The target was an HMA domain-containing protein from Pseudomonadota: MKFHVPDMSCGHCTAAITKEIAVLDPAAKVSTDLDARTVEVTTSQTDGAVIEAIKSAGYEAAPI

The starting antibody Fv (chains H: and L:, each numbered sequentially; target residues carry no prefix): VH: QVQLVQSGAEVKKPGSSVKVSCKASGYTFTDYMYSWVRQAPGQGLEYLGIIEPDIGYTNYNEKFKGRVTITADKSTSTAYMELSSLRSEDTAVYYCARAPYTTYPRHEGFDVWGQGTMVTVSS VL: DVVMTQSPLSLPVTLGQPASISCRSSQSIVNEYGHTFLYWFQQRPGQSPRRLIYEVSNRASGVPDRFSGSGSGTDFTLKISRVEAEDVGVYYCMQGKFDPHTFGQGTKLEIK

Predicted complex (target, then binder):
Amino acid sequence: MKFHVPDMSCGHCTAAITKEIAVLDPAAKVSTDLDARTVEVTTSQTDGAVIEAIKSAGYEAAPI
Amino acid sequence: QVQLVQSGAEVKKPGSSVKVSCKASGYTFTDYMYSWVRQAPGQGLEYLGIIEPDIGYTNYNEKFKGRVTITADKSTSTAYMELSSLRSEDTAVYYCARAPYTTYPRHEGFDVWGQGTMVTVSS
Amino acid sequence: DVVMTQSPLSLPVTLGQPASISCRSSQSIVNEYGHTFLYWFQQRPGQSPRRLIYEVSNRASGVPDRFSGSGSGTDFTLKISRVEAEDVGVYYCMQGKFDPHTFGQGTKLEIK
Repeated sequence: MKFHVPDMSCGHCTAAITKEIAVLDPAAKVSTDLDARTVEVTTSQTDGAVIEAIKSAGYEAAPI
Repeated sequence: QVQLVQSGAEVKKPGSSVKVSCKASGYTFTDYMYSWVRQAPGQGLEYLGIIEPDIGYTNYNEKFKGRVTITADKSTSTAYMELSSLRSEDTAVYYCARAPYTTYPRHEGFDVWGQGTMVTVSS
Repeated sequence: DVVMTQSPLSLPVTLGQPASISCRSSQSIVNEYGHTFLYWFQQRPGQSPRRLIYEVSNRASGVPDRFSGSGSGTDFTLKISRVEAEDVGVYYCMQGKFDPHTFGQGTKLEIK
């Protein structure tokens, strides 16, 4: 699953997002792209749960 | 007492590497992210990169990508910064600083700084 | 890189008088929630930097109330209501929204 995260503008952002997804699912694989402002997640969790984890890090996310 | 204590001053030759340590005490190490910032003599502050030590996530200032490596050892509550292929312009005081991690969209910046480590690069 | 421009770069002040330091960012450092990633640090002679203000106007713990921060958009100000001898040092603004995090050039405050 892949998300657009418009405010993900720095390594602090990507670190925080990656950590919140790891809290949700320790087995998740997370790939971030600062240029594209995208997060790709491989997980057994739902899209909604991942969106809420990204929101808990302080960022809005939209599925793409 | 919350503090970050860095390793001692280093004198290095051009082309070599330096590894600076930053030991945290007085709090839970993995509750924070750790950044490295340098200051050349008489100059301002320059950001190098960040580590989230619980999951090992790193991000680097593109200017230093390929030369800087930031690591952490959770068992010793210590962050490290290694800079390779040293040049004379890398002569600076190197600071570690912790960055609060929060679960809401706010950042308190670098709230605690180490004492700094002078790295001198000369032939 | 986001450029942070401070003025003045040198600030001689009489003890007990106010001081004001300006910082301008080359682009907006506000997120979609309205948080502004602008920070102020103090570096006393021979010391490491110390956080004074975070997110424009929030005073860090242990920072005297004579320090205040303000501003919006791209224009920010640090004020010292009454300068004391211990305030001598260099003051830096920083933006924390974009990689790399970037600092202003510094403002050297000294007693005249």

All structures and binding changes here were computational predictions, and none was confirmed by measurement.

The L:E32T variant's predicted affinity rose far above that of the starting design. In CDR-L1, the glutamate had sat close to the like charges of D7 and E60. Threonine gave up the E60 contacts, kept the packing and backbone hydrogen bond with D7, and added a side-chain hydrogen bond to it. Relief of charge repulsion likely helped, and this became the working design.

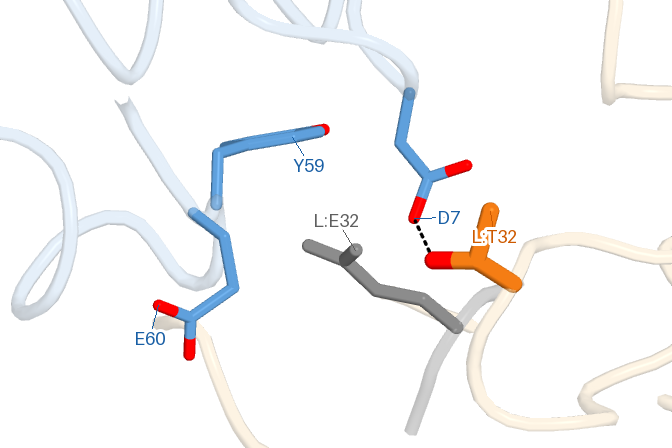
L:E32T with D7, Y59 and E60, showing the old side chain in gray, the new one in orange and target residues in blue. Only one of the repeated predictions is pictured each time, with dashes for its possible hydrogen bonds; the text goes by what most predictions agree on, which may be fewer bonds.

After L:Y33R and L:K97Y together, computed affinity improved. L:R33 lost the tyrosine's hydrogen bond to E60 and only grazed the target. In CDR-L3, L:Y97 traded a salt bridge with D7 for a hydrogen bond to R37, and lay against S9 while keeping its backbone bond there. Neither substitution could be credited alone, and both were carried forward.

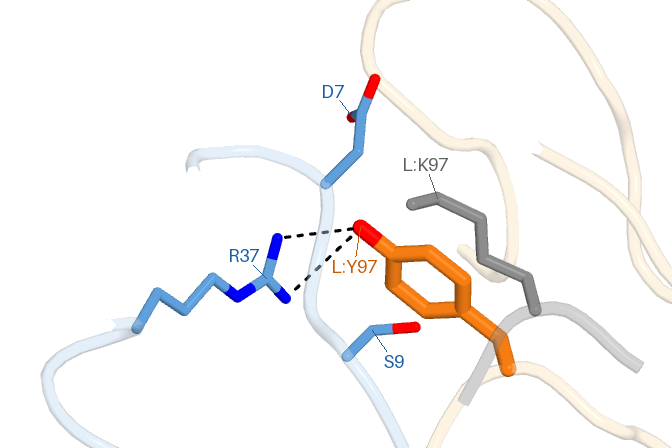
L:K97Y with D7, S9 and R37.

With H:H107Y, the working design was predicted to be outperformed. Both rings at this CDR-H3 position rested against H12, while backbone hydrogen bonds appeared from H:Y104 to A57 and from L:D99 to S9. The larger ring may have seated the loops better, and it was kept.

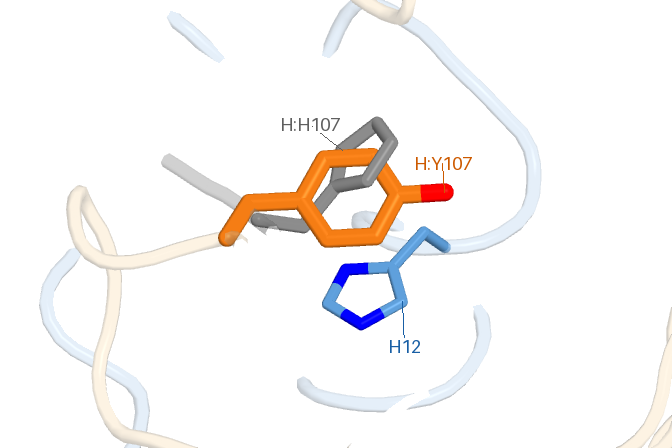
H:H107Y beside H12.

With H:E52K and H:Y101H, the modelled binder gripped the target far worse. H:E52 in CDR-H2 had formed a salt bridge with K19, and H:Y101 in CDR-H3 had touched A16 and K19 and hydrogen-bonded to E20. The variant could not be placed reliably, so its contacts were unknown, though a lysine facing K19 would plausibly be repelled.

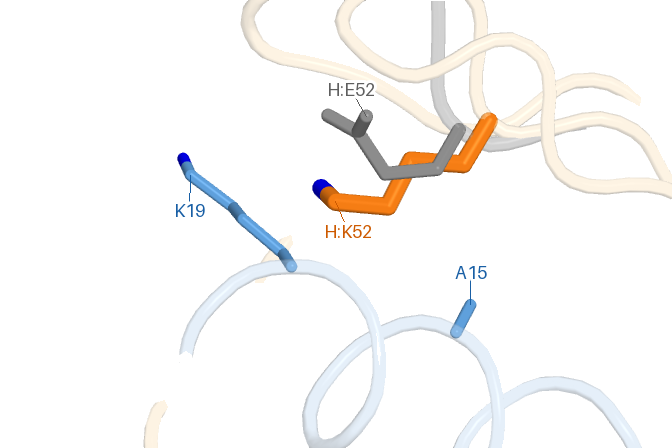
H:E52K with A15 and K19.

The predicted affinity of the H:N59L plus L:D99W variant stayed about level with the working design. Leucine met G11 as asparagine had. In CDR-L3, tryptophan replaced a hydrogen bond to the G11 backbone with packing, and preserved the contacts with S9, C10 and L34. This patch seemed to tolerate hydrophobic side chains, but neither was adopted.

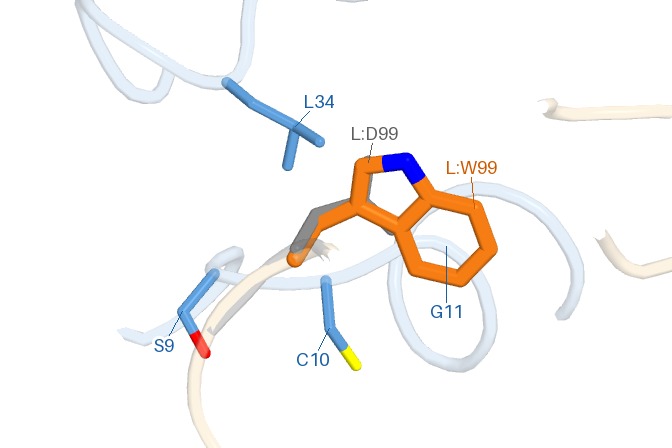
L:D99W with S9, C10, G11 and L34.

Computed affinity fell after H:Y104G. This CDR-H3 tyrosine had lain against D7, G58 and Y59, with its backbone bonded to that of A57. Glycine only brushed A57 and G58, so it probably cost packing and may also have loosened the loop.

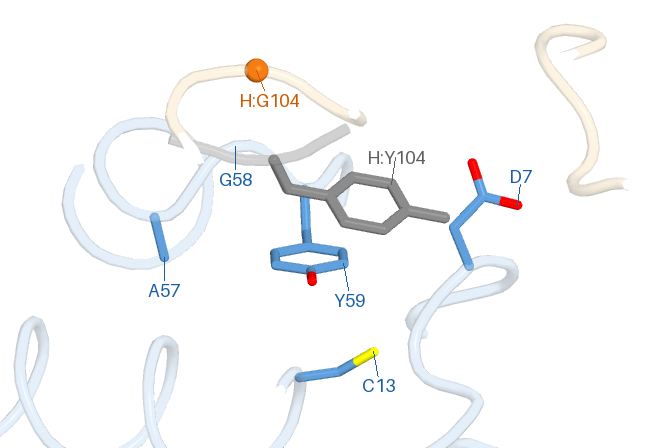
H:Y104G with D7, C13, A57, G58 and Y59.

Against L:R33S, the working design remained the better predicted binder. In the current model, the arginine formed a salt bridge with D7 and a hydrogen bond to the G58 backbone. Serine scarcely reached D7, suggesting that length and positive charge were useful near this acidic patch.

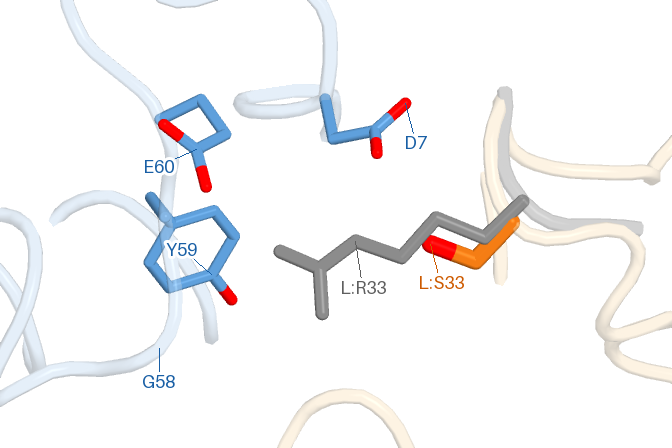
L:R33S with D7, G58, Y59 and E60.

With H:E52Q, the predicted grip was far weaker. Glutamine still lay against K19 but could not form the salt bridge. Elsewhere, H:I50 lost contact with G11 and H12, and L:R33 switched from D7 to E60. Because glutamine is nearly the size of glutamate, the missing charge was the likeliest cause.

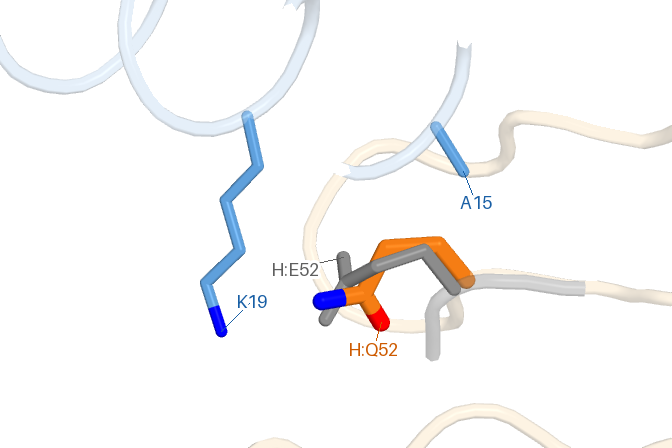
H:E52Q with A15 and K19.

The H:Y57Q plus L:Y97H variant's expected affinity sank far below that of the working design. In CDR-H2, glutamine still touched A15 and T18 but lost the tyrosine's packing and hydrogen bond with T14. L:H97 bonded to S9 but no longer to R37. Either tyrosine, or both, could have accounted for the drop.

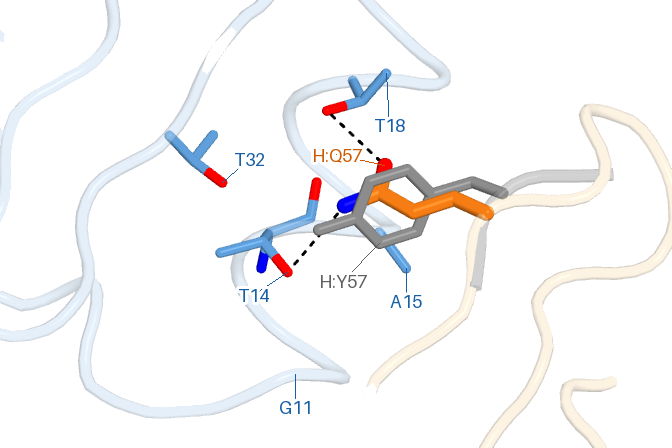
H:Y57Q with G11, T14, A15, T18 and T32 of the target.

After L:G96Y, modelled affinity was reduced. The CDR-L3 glycine had hardly touched C10, whereas tyrosine packed against H12 and hydrogen-bonded to it. However, H:I50 lost G11, and H:Y104 lost its D7 contact and its backbone bond to A57. The added bulk may have displaced neighbouring loops.

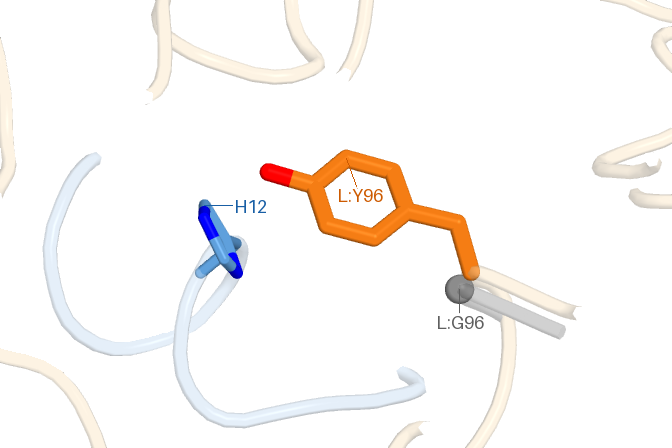
L:G96Y beside H12.

H:E52R with H:Y57I left the working design the better predicted binder by far. The original residues had supplied a salt bridge to K19, a hydrogen bond to T14 and packing along that helix. No dependable binding geometry emerged, but the result fitted the other losses seen when H:E52 gave up its negative charge.

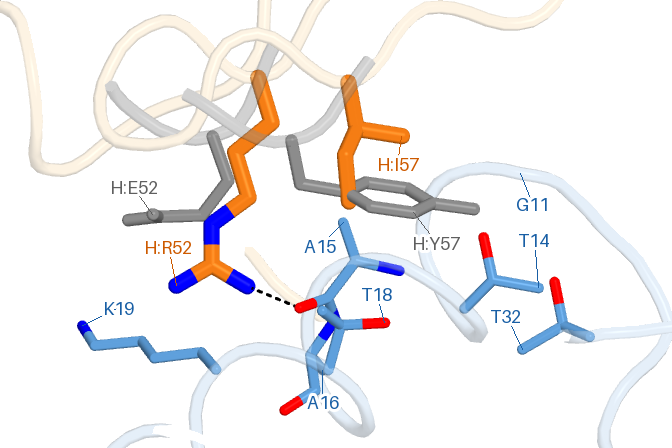
H:Y57I and H:E52R with G11, T14, A15, A16, T18, K19 and T32 of the target.

With H:Y104M, the binder was predicted to hold the target less well. Methionine retained the A57 backbone bond and the packing against G58 and Y59, but missed D7, and L:D99 lost its backbone bond to S9. A flexible chain apparently replaced the broad ring only in part.

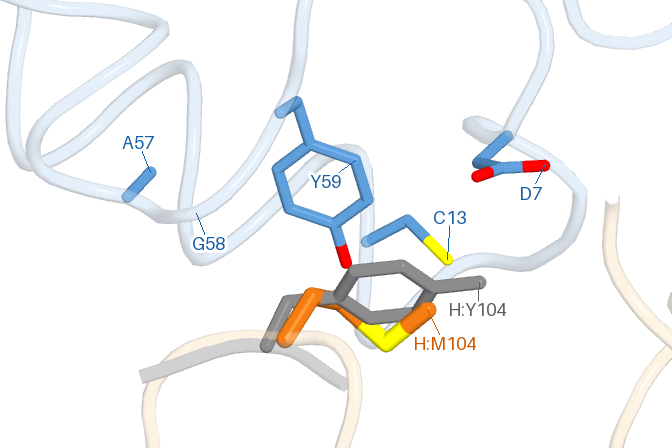
H:Y104M with D7, C13, A57, G58 and Y59.

The H:A99I variant's computed affinity rose above that of the working design. Alanine at this CDR-H3 position had made no stable target contact, and isoleucine only skimmed H12, so the contacts did not explain the gain. Better packing within the antibody was one possibility. The substitution was carried forward.

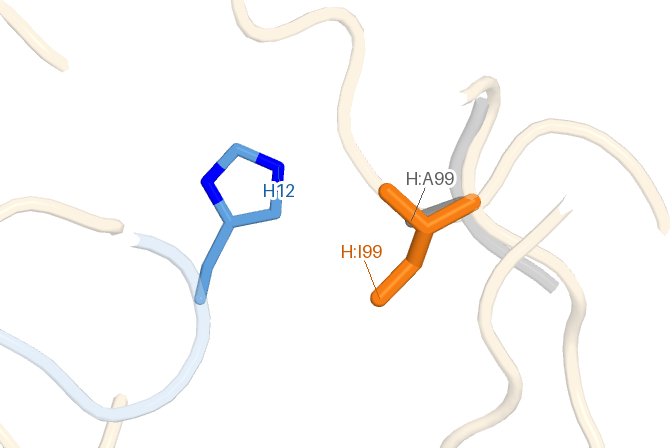
H:A99I beside H12.

After L:T32S, predicted affinity was essentially unchanged. Serine preserved the backbone and side-chain hydrogen bonds to D7 while losing the packing, which suggested that the hydroxyl mattered more than the methyl group. Threonine stayed in the working design.

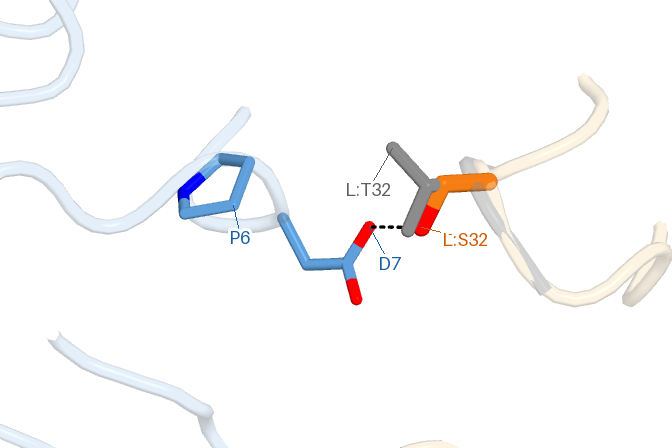
L:T32S with P6 and D7.

With H:D54L, the working design was roughly matched in modelled binding. The CDR-H2 aspartate had formed a salt bridge with K19, whereas leucine simply rested against it. With H:E52 still present, this additional charge seemed dispensable, though the substitution was not taken up.

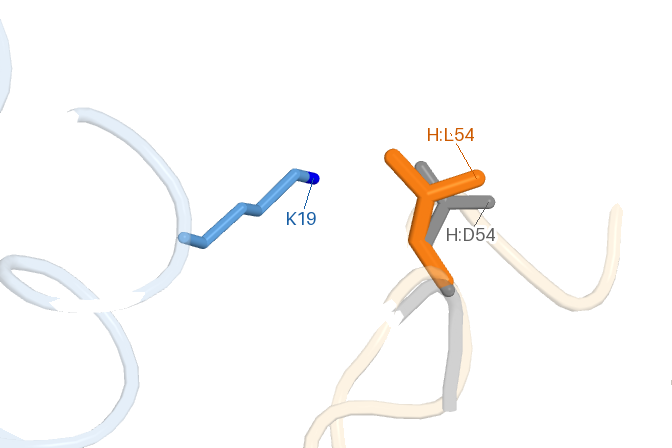
H:D54L beside K19.

With H:Y104G, now tried alongside the retained H:I99, the predicted grip again weakened. The ring's packing and the A57 backbone bond disappeared as before. H:M33 also lost H12, H:D54 lost its packing against K19, and L:D99 lost its S9 bond.

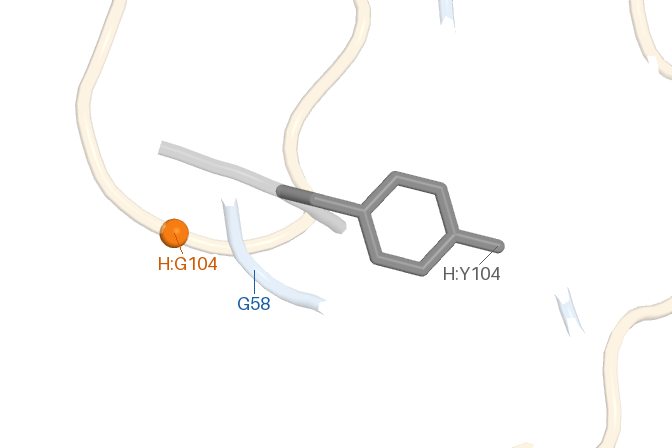
H:Y104G near G58, with the old binder laid onto the new pose.

The H:N59Y plus H:Y101N variant's predicted affinity fell far below that of the working design. H:Y59 still touched G11, but H:N101 lost the A16 packing and E20 hydrogen bond and barely reached K19. H:Y107 also came away from H12. Losing the H:Y101 ring looked the likelier cause, although no variant isolated it.

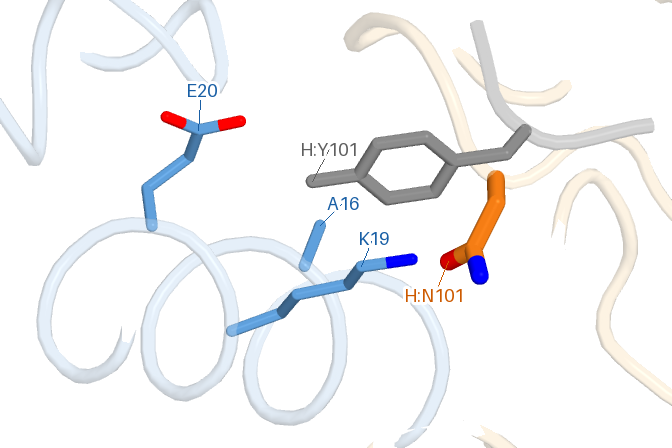
H:Y101N with A16, K19 and E20.

The best design overall carried L:E32T, L:Y33R, L:K97Y, H:H107Y and H:A99I, and was predicted to bind far better than the start: VH: QVQLVQSGAEVKKPGSSVKVSCKASGYTFTDYMYSWVRQAPGQGLEYLGIIEPDIGYTNYNEKFKGRVTITADKSTSTAYMELSSLRSEDTAVYYCARIPYTTYPRYEGFDVWGQGTMVTVSS VL: DVVMTQSPLSLPVTLGQPASISCRSSQSIVNTRGHTFLYWFQQRPGQSPRRLIYEVSNRASGVPDRFSGSGSGTDFTLKISRVEAEDVGVYYCMQGYFDPHTFGQGTKLEIK

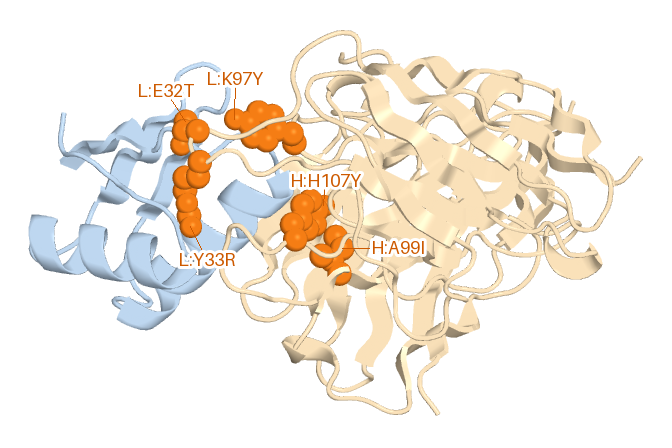
The final complex, with the target in pale blue, the binder in pale orange and side chains that differ from the start as orange spheres.

Along the target helix, the predictions favored a negative charge at H:52 facing K19, while H:54 accepted leucine. Tyrosines at H:57 and H:101 combined packing with hydrogen bonds to T14 and E20, although both were changed only in paired substitutions. Near H12, tyrosine was preferred at H:107 and isoleucine at H:99.

Against the target loops, the predictions favored tyrosine at H:104, a small hydroxyl side chain at L:32, and arginine over serine at L:33, though that arginine's contacts varied between models. Tyrosine at L:97, reaching S9 and R37, had support only from paired substitutions. The things to avoid were an acid at L:32 beside D7 and E60, a neutral or positive residue at H:52, a bulky ring at L:96, and trimming the interface tyrosines.